# Substitutions in a minibinder against a Deinococcus DUF2924 protein

Our target was a DUF2924 domain-containing protein from Deinococcus.

Target sequence: MNIDIDFEVYKALTAELHDEHDTYNNVIRRLLGLHPSAQPAAAGPQASWFGYDVTLPVGTQLRTSYKKTERIGTVKADGLELDGEVYPSLSAAAISIVGQNTNGWTFWKYHDAATRSWKPMMALR

Starting minibinder: SPNLYIFIFEKGKKKPLLIPVPVPPNSPRPYLERILKRELKKRGIKKYRADYKKDDDGYILIVVYVQ

Here is the predicted structure of the unmutated complex.
């Protein structure tokens, strides 16, 4: 849906953008006292190899702690990269660390910006 | 695309060897065992223990521990 605004209004709204990821819709929502839109704009390529209708941006970091060591996997278009190897699933990547069958959806964590906390990937299902 | 992944863990190595293998969907266990024996024979692995699992995403995973 669209609304017409003049150049003066457009210029003022542009001045209220916080950064290149902000939107005019979010500017208007802030000015009206509404909470931010729940739908973030997707930026760049997305990965969907997870299944379960889960997508994450390519480059997203997933984290785990195993035997007091933090490990970080990077989301690629075709799997999770860990130590230069791309694994086709979360469980495959987890097995490479743990050395036995491991459920990757509980093993790997994503950062939830809303709660400022790391949550198991299972929470996205 | 491969839907079977064999992980080979050897003593003294931090990283497993990962072998992707395309197999028919719903391949029965005896067929997977034959494939595993073939792949391990190519690599001179005679004594091992193997655990089989299908992960949440439908991949067949065989975790091999070389004795």
């Amino acid at each position: 849906m669209n609304i017409d605004i003049d150049f003066e209004v457009y210029k003022a709204l542009t001045a209220e953008l916080h950064d290149e990821h902000d939107t005019y819709n979010n500017v208007i929502r802030r000015l009206l006292g509404l909470h931010p839109s729940a739908q973030p704009a997707a930026a760049g390529p997305q990965a969907s190899w997870f299944g379960y209708d889960v997508t994450l941006p390519v480059g997203t970091q997933l984290r785990t702690s195993y035997k007091k060591t933090e490990r970080i996997g990077t989301v690629k278009a075709d799997g999770l990269e860990l130590d230069g190897e791309v694994y086709p699933s979360l469980s495959a990547a987890a097995i490479s660390i743990v050395g036995q069958n491991t459920n990757g959806w509980t093993f790997w964590k994503y950062h939830d910006a809303a709660t400022r906390s790391w949550k198991p990937m299972m929470a996205l299902r | 695309s491969p839907n079977l992944y064999i992980f080979i863990f050897e003593k003294g190595k931090k990283k497993p060897l990962l072998i992707p293998v395309p197999v028919p969907p719903n391949s029965p266990r005896p067929y997977l065992e034959r494939i595993l024996k073939r792949e391990l024979k190519k690599r001179g692995i005679k004594k091992y223990r193997a655990d089989y699992k299908k992960d949440d995403d439908g991949y067949i995973l065989i975790v091999v521990y070389v004795q």

Every structure and every shift in binding you will hear about came from computation, and none was checked by experiment.

## The strands and the loop at position 57

We began with Y52F, on the binder's third strand, where the tyrosine only grazed the target's N101. Predicted binding was essentially unchanged. Phenylalanine grazed N101 too, suggesting that the hydroxyl contributed little, and we kept the starting design as the parent sequence.

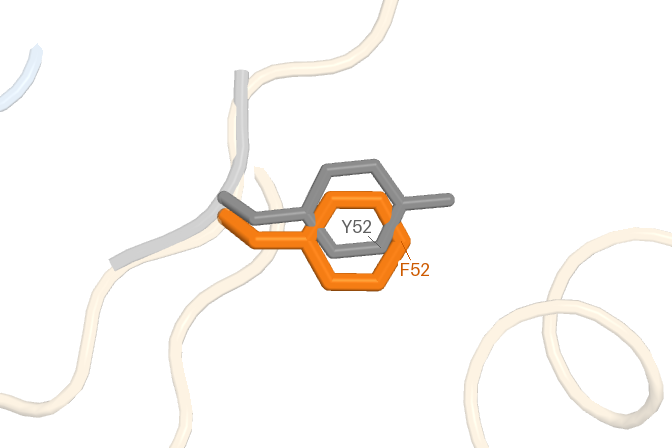
Y52F is shown with no target residue near enough to draw; in all close-ups the old side chain is gray, the new one orange and target residues blue. These views use one predicted model apiece and draw its polar contacts as dashes; the discussion ignores those that don't recur across predictions.

Round two was Y5F, on the first strand, whose tyrosine rested against the target's P88. This design was predicted to bind worse and was set aside. The calculation found no reliable pose for it, so I cannot offer a structural explanation.

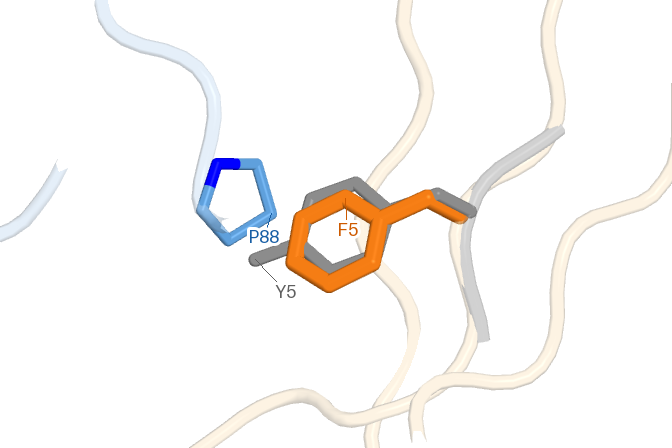
Y5F is shown beside the target's P88.

Next came D57E, in the loop between the binder's third and fourth strands, where the aspartate hydrogen-bonded to the target's W105. The calculation had no real preference, and the parent sequence stayed. Glutamate kept that bond and also leaned on the target's S89, without any evident benefit here.

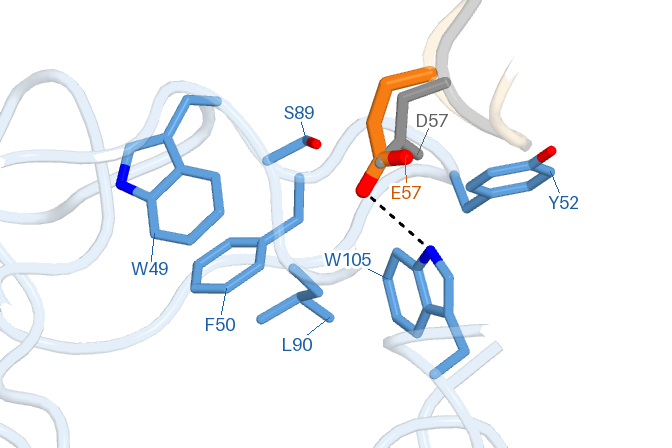
D57E is shown among the target's W49, F50, Y52, S89, L90 and W105.

In round four, K53M replaced a third-strand lysine that lay against the target's N101. The variant was predicted to bind more tightly and became the parent sequence. Methionine still lay against N101, while the binder's L18 and D56 gained contacts with the target's E85 and Y52, respectively. Perhaps methionine offered similar reach without the cost of partly burying a charge.

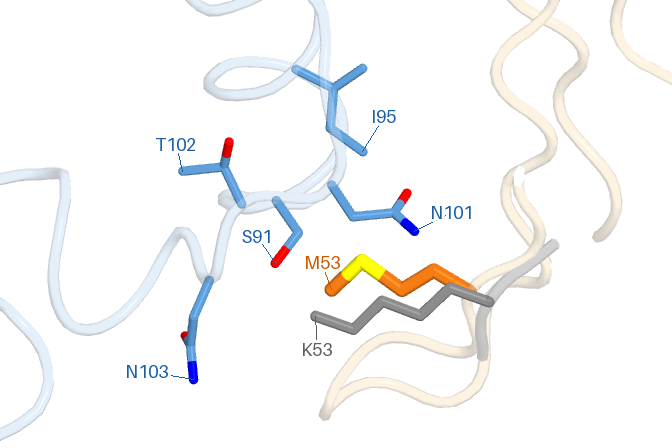
K53M is shown with the target's S91, I95, N101, T102 and N103.

On that background, round five revisited Y5F, with the tyrosine still against the target's P88. It underperformed badly in silico, and we kept tyrosine. Phenylalanine retained the P88 contact, though the binder's V63 lost touch with the target's I95. These contacts hardly explain so large a drop.

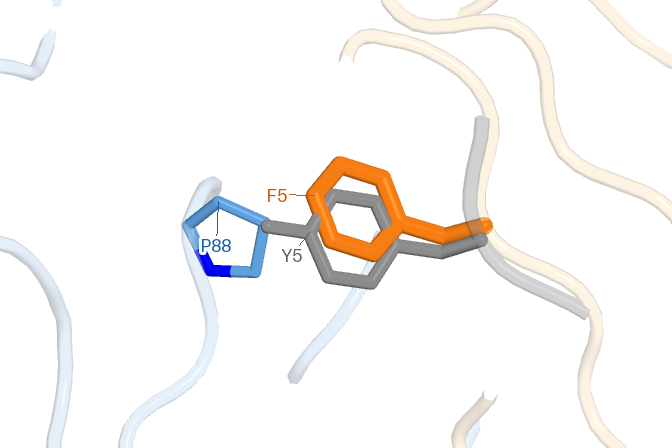
Y5F is shown next to the target's P88.

Round six tried D57T, where the parent sequence's aspartate now sat against the target's S89. The calculation disfavored it, so it was dropped. Threonine only brushed the target's F50 and S89, and the binder's F9, D55 and D56 lost their packing against the target's I95, S91 and W105, respectively. A short, branched, neutral side chain may have anchored this loop poorly.

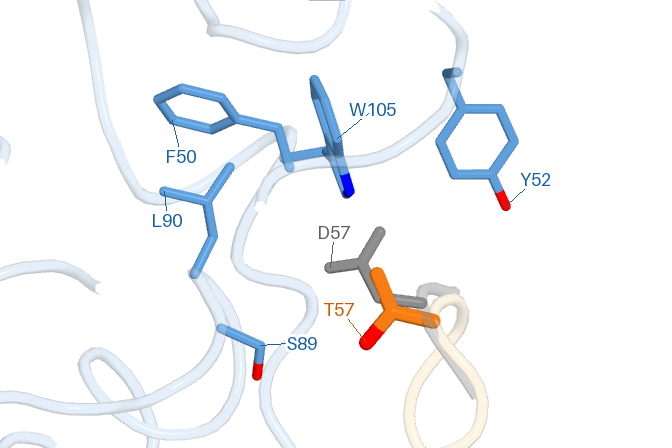
D57T is shown with the target's F50, Y52, S89, L90 and W105.

Round seven brought D51S, at a third-strand aspartate that scarcely reached the target's N101. This one was predicted to bind better, and we carried it forward. Serine was just as peripheral, and the binder's L18 lost its contact with the target's E85. Shedding a charge at the interface edge may have helped, but the contacts gave no explanation.

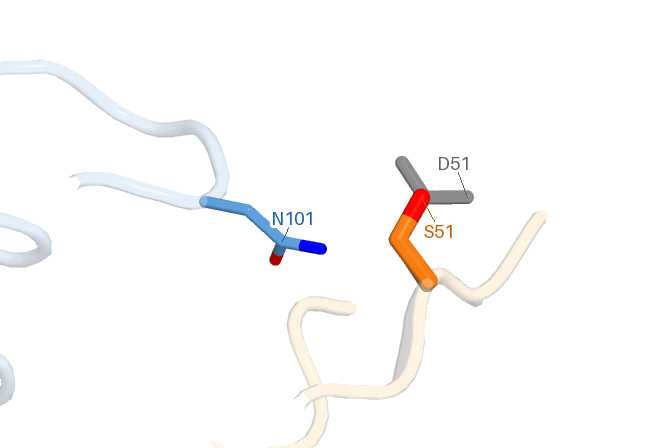
D51S is shown near the target's N101.

## Facing the target's helix

Round eight took us to the binder's fourth strand with L61V. The leucine nestled against S91, A92 and I95 on a target helix. The variant was predicted to bind much more weakly and was discarded. Of those residues, valine reached only I95. Despite some new loop contacts, the binder lost hydrogen bonds from its D55 to the target's S89 and from its Y52 backbone to the target's N101. Valine was probably too short to fill the space.

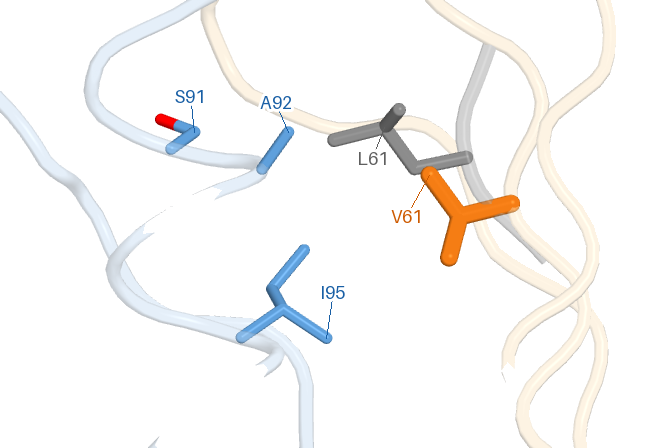
L61V is shown against the target's S91, A92 and I95.

Round nine, L61H, replaced the same leucine on the same helical patch. The calculation strongly disfavored it, and leucine stayed. Histidine touched the target's S91 and I95 but missed A92, and the same hydrogen bonds disappeared, although the binder's D56 formed one to the target's N103. Together, these variants suggested that the site needed both leucine's shape and its nonpolar character.

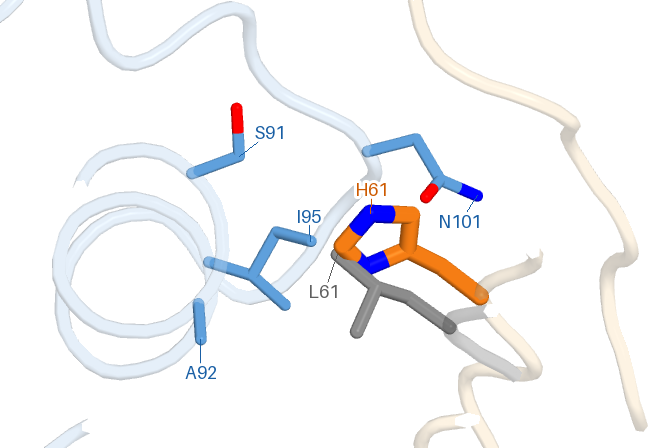
L61H is shown with the target's S91, A92, I95 and N101.

## The loop and its neighboring strands

In round ten we returned to D57E. By now the aspartate made only glancing contact with the target's F50, Y52, S89, L90 and W105. The variant outperformed the parent sequence in silico and took its place. Glutamate settled against F50, S89 and W105, hydrogen-bonding to W105 and the L90 backbone. Its extra methylene plausibly brought the carboxylate within reach of those donors. Since it had been neutral in round three, its value apparently depended on the surrounding sequence.

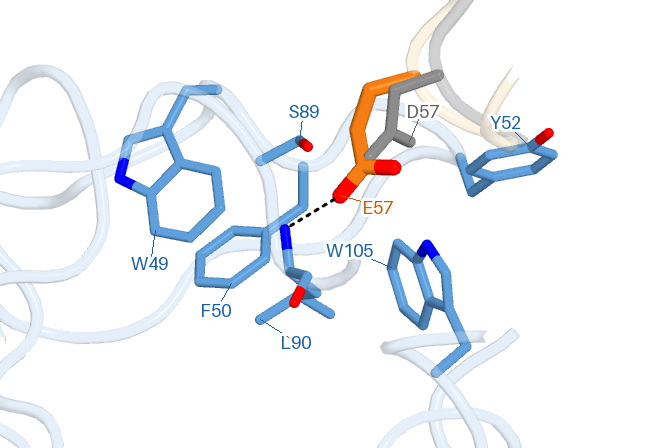
D57E is shown amid the target's W49, F50, Y52, S89, L90 and W105.

Round eleven was F7L, on the first strand, where phenylalanine covered the target's Y87, A92 and I95. The calculation favored leucine, and we adopted it. It retained only the I95 contact, and the binder's D55 and L61 gave up some packing. However, the binder's S51 now hydrogen-bonded to the target's N101, and its L18 again touched the target's E85. The smaller side chain may have let the sheet seat more comfortably.

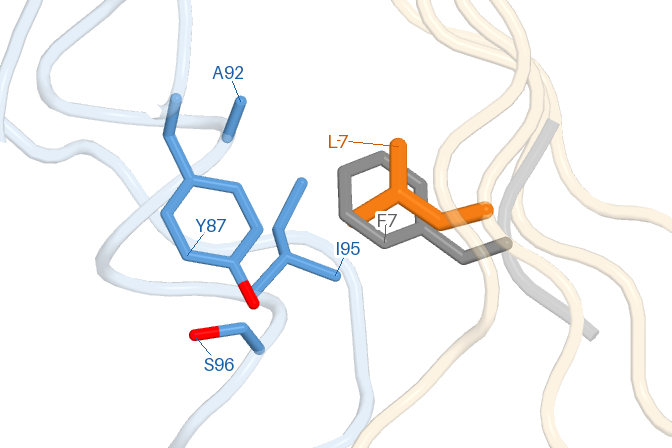
F7L is shown with the target's Y87, A92, I95 and S96.

Round twelve tested M53V, at the methionine resting on the target's N101. The design was predicted to bind far worse, so methionine remained. Valine still touched N101, but the binder's S51 lost its hydrogen bond there, and its L61 came away from the target's S91. Being uncharged was evidently insufficient; length and flexibility probably mattered as well.

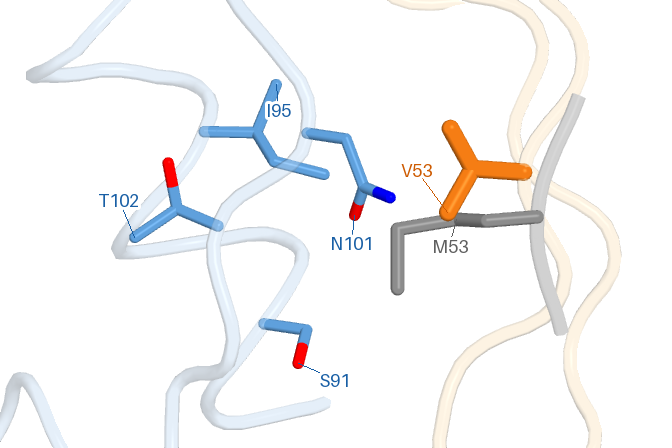
M53V is shown with the target's S91, I95, N101 and T102.

## The binder's helix and the surface around the target's P88 and S89

Round thirteen, I35V, trimmed an isoleucine in the binder's helix that had no consistent contact with the target. Predicted binding hardly moved, and we kept isoleucine. Valine made no lasting contact either, which likely explains the indifference.

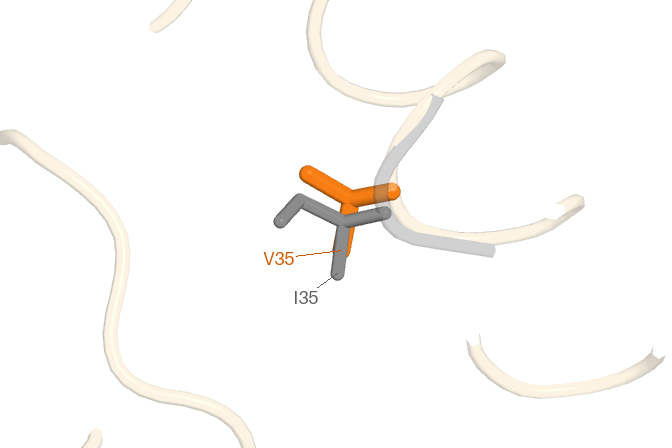
I35V is shown with no target residue close enough to draw.

In round fourteen Y5F came up again, the tyrosine still lying on the target's P88. This time it performed about as well as the parent sequence in silico, and was not adopted. Phenylalanine preserved the P88 contact. The earlier penalties therefore seemed to depend on the background, for reasons the contacts did not reveal.

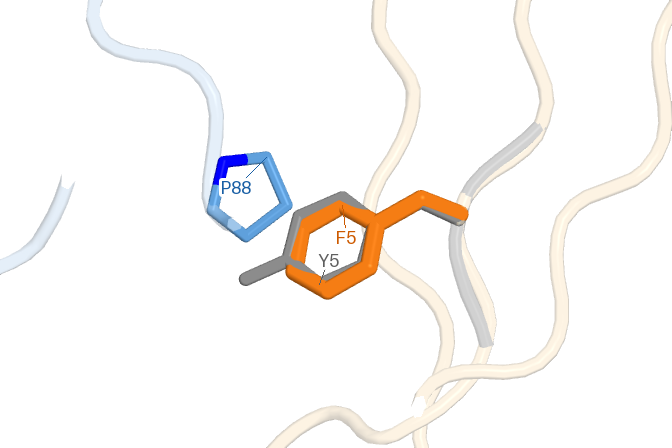
Y5F is shown alongside the target's P88.

Round fifteen was E57M, replacing the glutamate that lay against the target's F50, S89 and W105 and bonded to W105 and the L90 backbone. It was predicted to bind more weakly and was left behind. Methionine touched the target's W49, F50 and S89 but made neither hydrogen bond. The binder's D56 gained a bond to the target's W105 while losing its backbone bond to the target's Y52. With the threonine result, this suggested that the site preferred a carboxylate, and that length alone was insufficient.

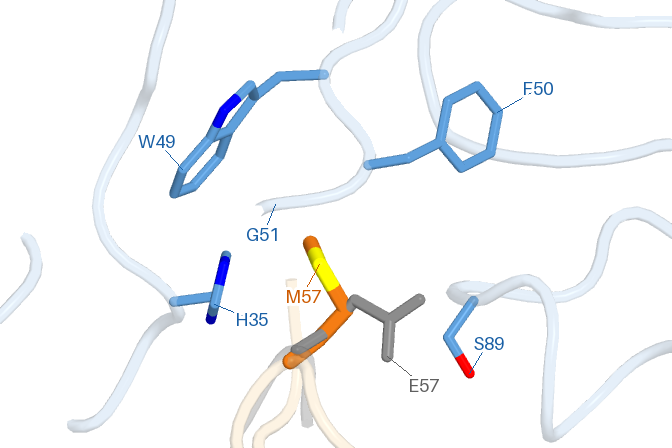
E57M is shown, with the old binder overlaid on the new pose, near the target's H35, W49, F50, G51 and S89.

Round sixteen tried Y59F, at a fourth-strand tyrosine against the target's P88. The calculation rated the designs about equally, so the parent sequence stood. Phenylalanine touched the target's P88 and S89, implying that the ring did most of the work.

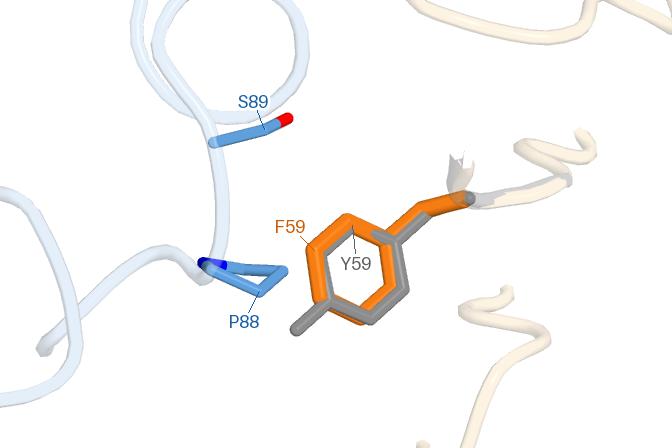
Y59F is shown beside the target's P88 and S89.

## What this target wanted from a binder

The best design overall carried F7L+D51S+K53M+D57E. It was predicted to bind far better than the start, with a confidently modelled interface.

Final sequence: SPNLYILIFEKGKKKPLLIPVPVPPNSPRPYLERILKRELKKRGIKKYRASYMKDDEGYILIVVYVQ

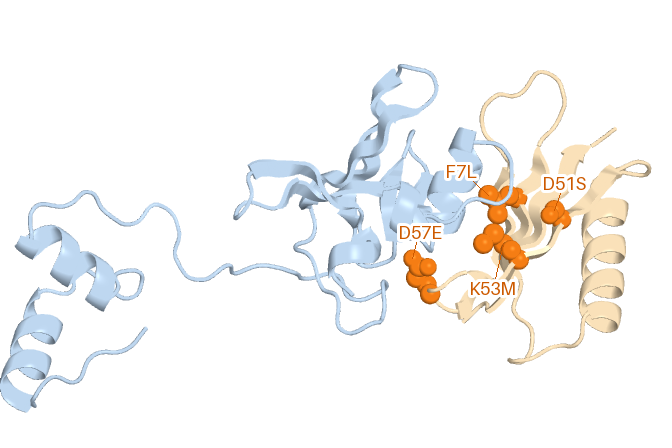
The final complex is shown with the target pale blue, the binder pale orange and side chains that differ from the start as orange spheres.

So what should you take away? The predictions favored a nonpolar sheet face against the target's helix, with the binder's L7, F9 and V63 on the target's I95, and its L61 on the target's S91 and A92. Leucine was preferred to phenylalanine at binder position 7, and strongly preferred to valine or histidine at 61. Aromatic rings at binder positions 5 and 59 covered the target's P88, with tyrosine the safer choice at 5.

Beside the target's N101, the predictions favored a small, neutral serine at binder position 51 and a long, uncharged methionine at 53, where valine was one to avoid.

Finally, they favored an acidic binder loop. Its D56 formed a salt bridge with the target's R125, and the adjacent D55 bonded to the target's S89, though neither aspartate was varied. At binder position 57, the calculation disfavored threonine and methionine and ultimately preferred glutamate, long and polar enough to bond with both the target's W105 and its L90 backbone.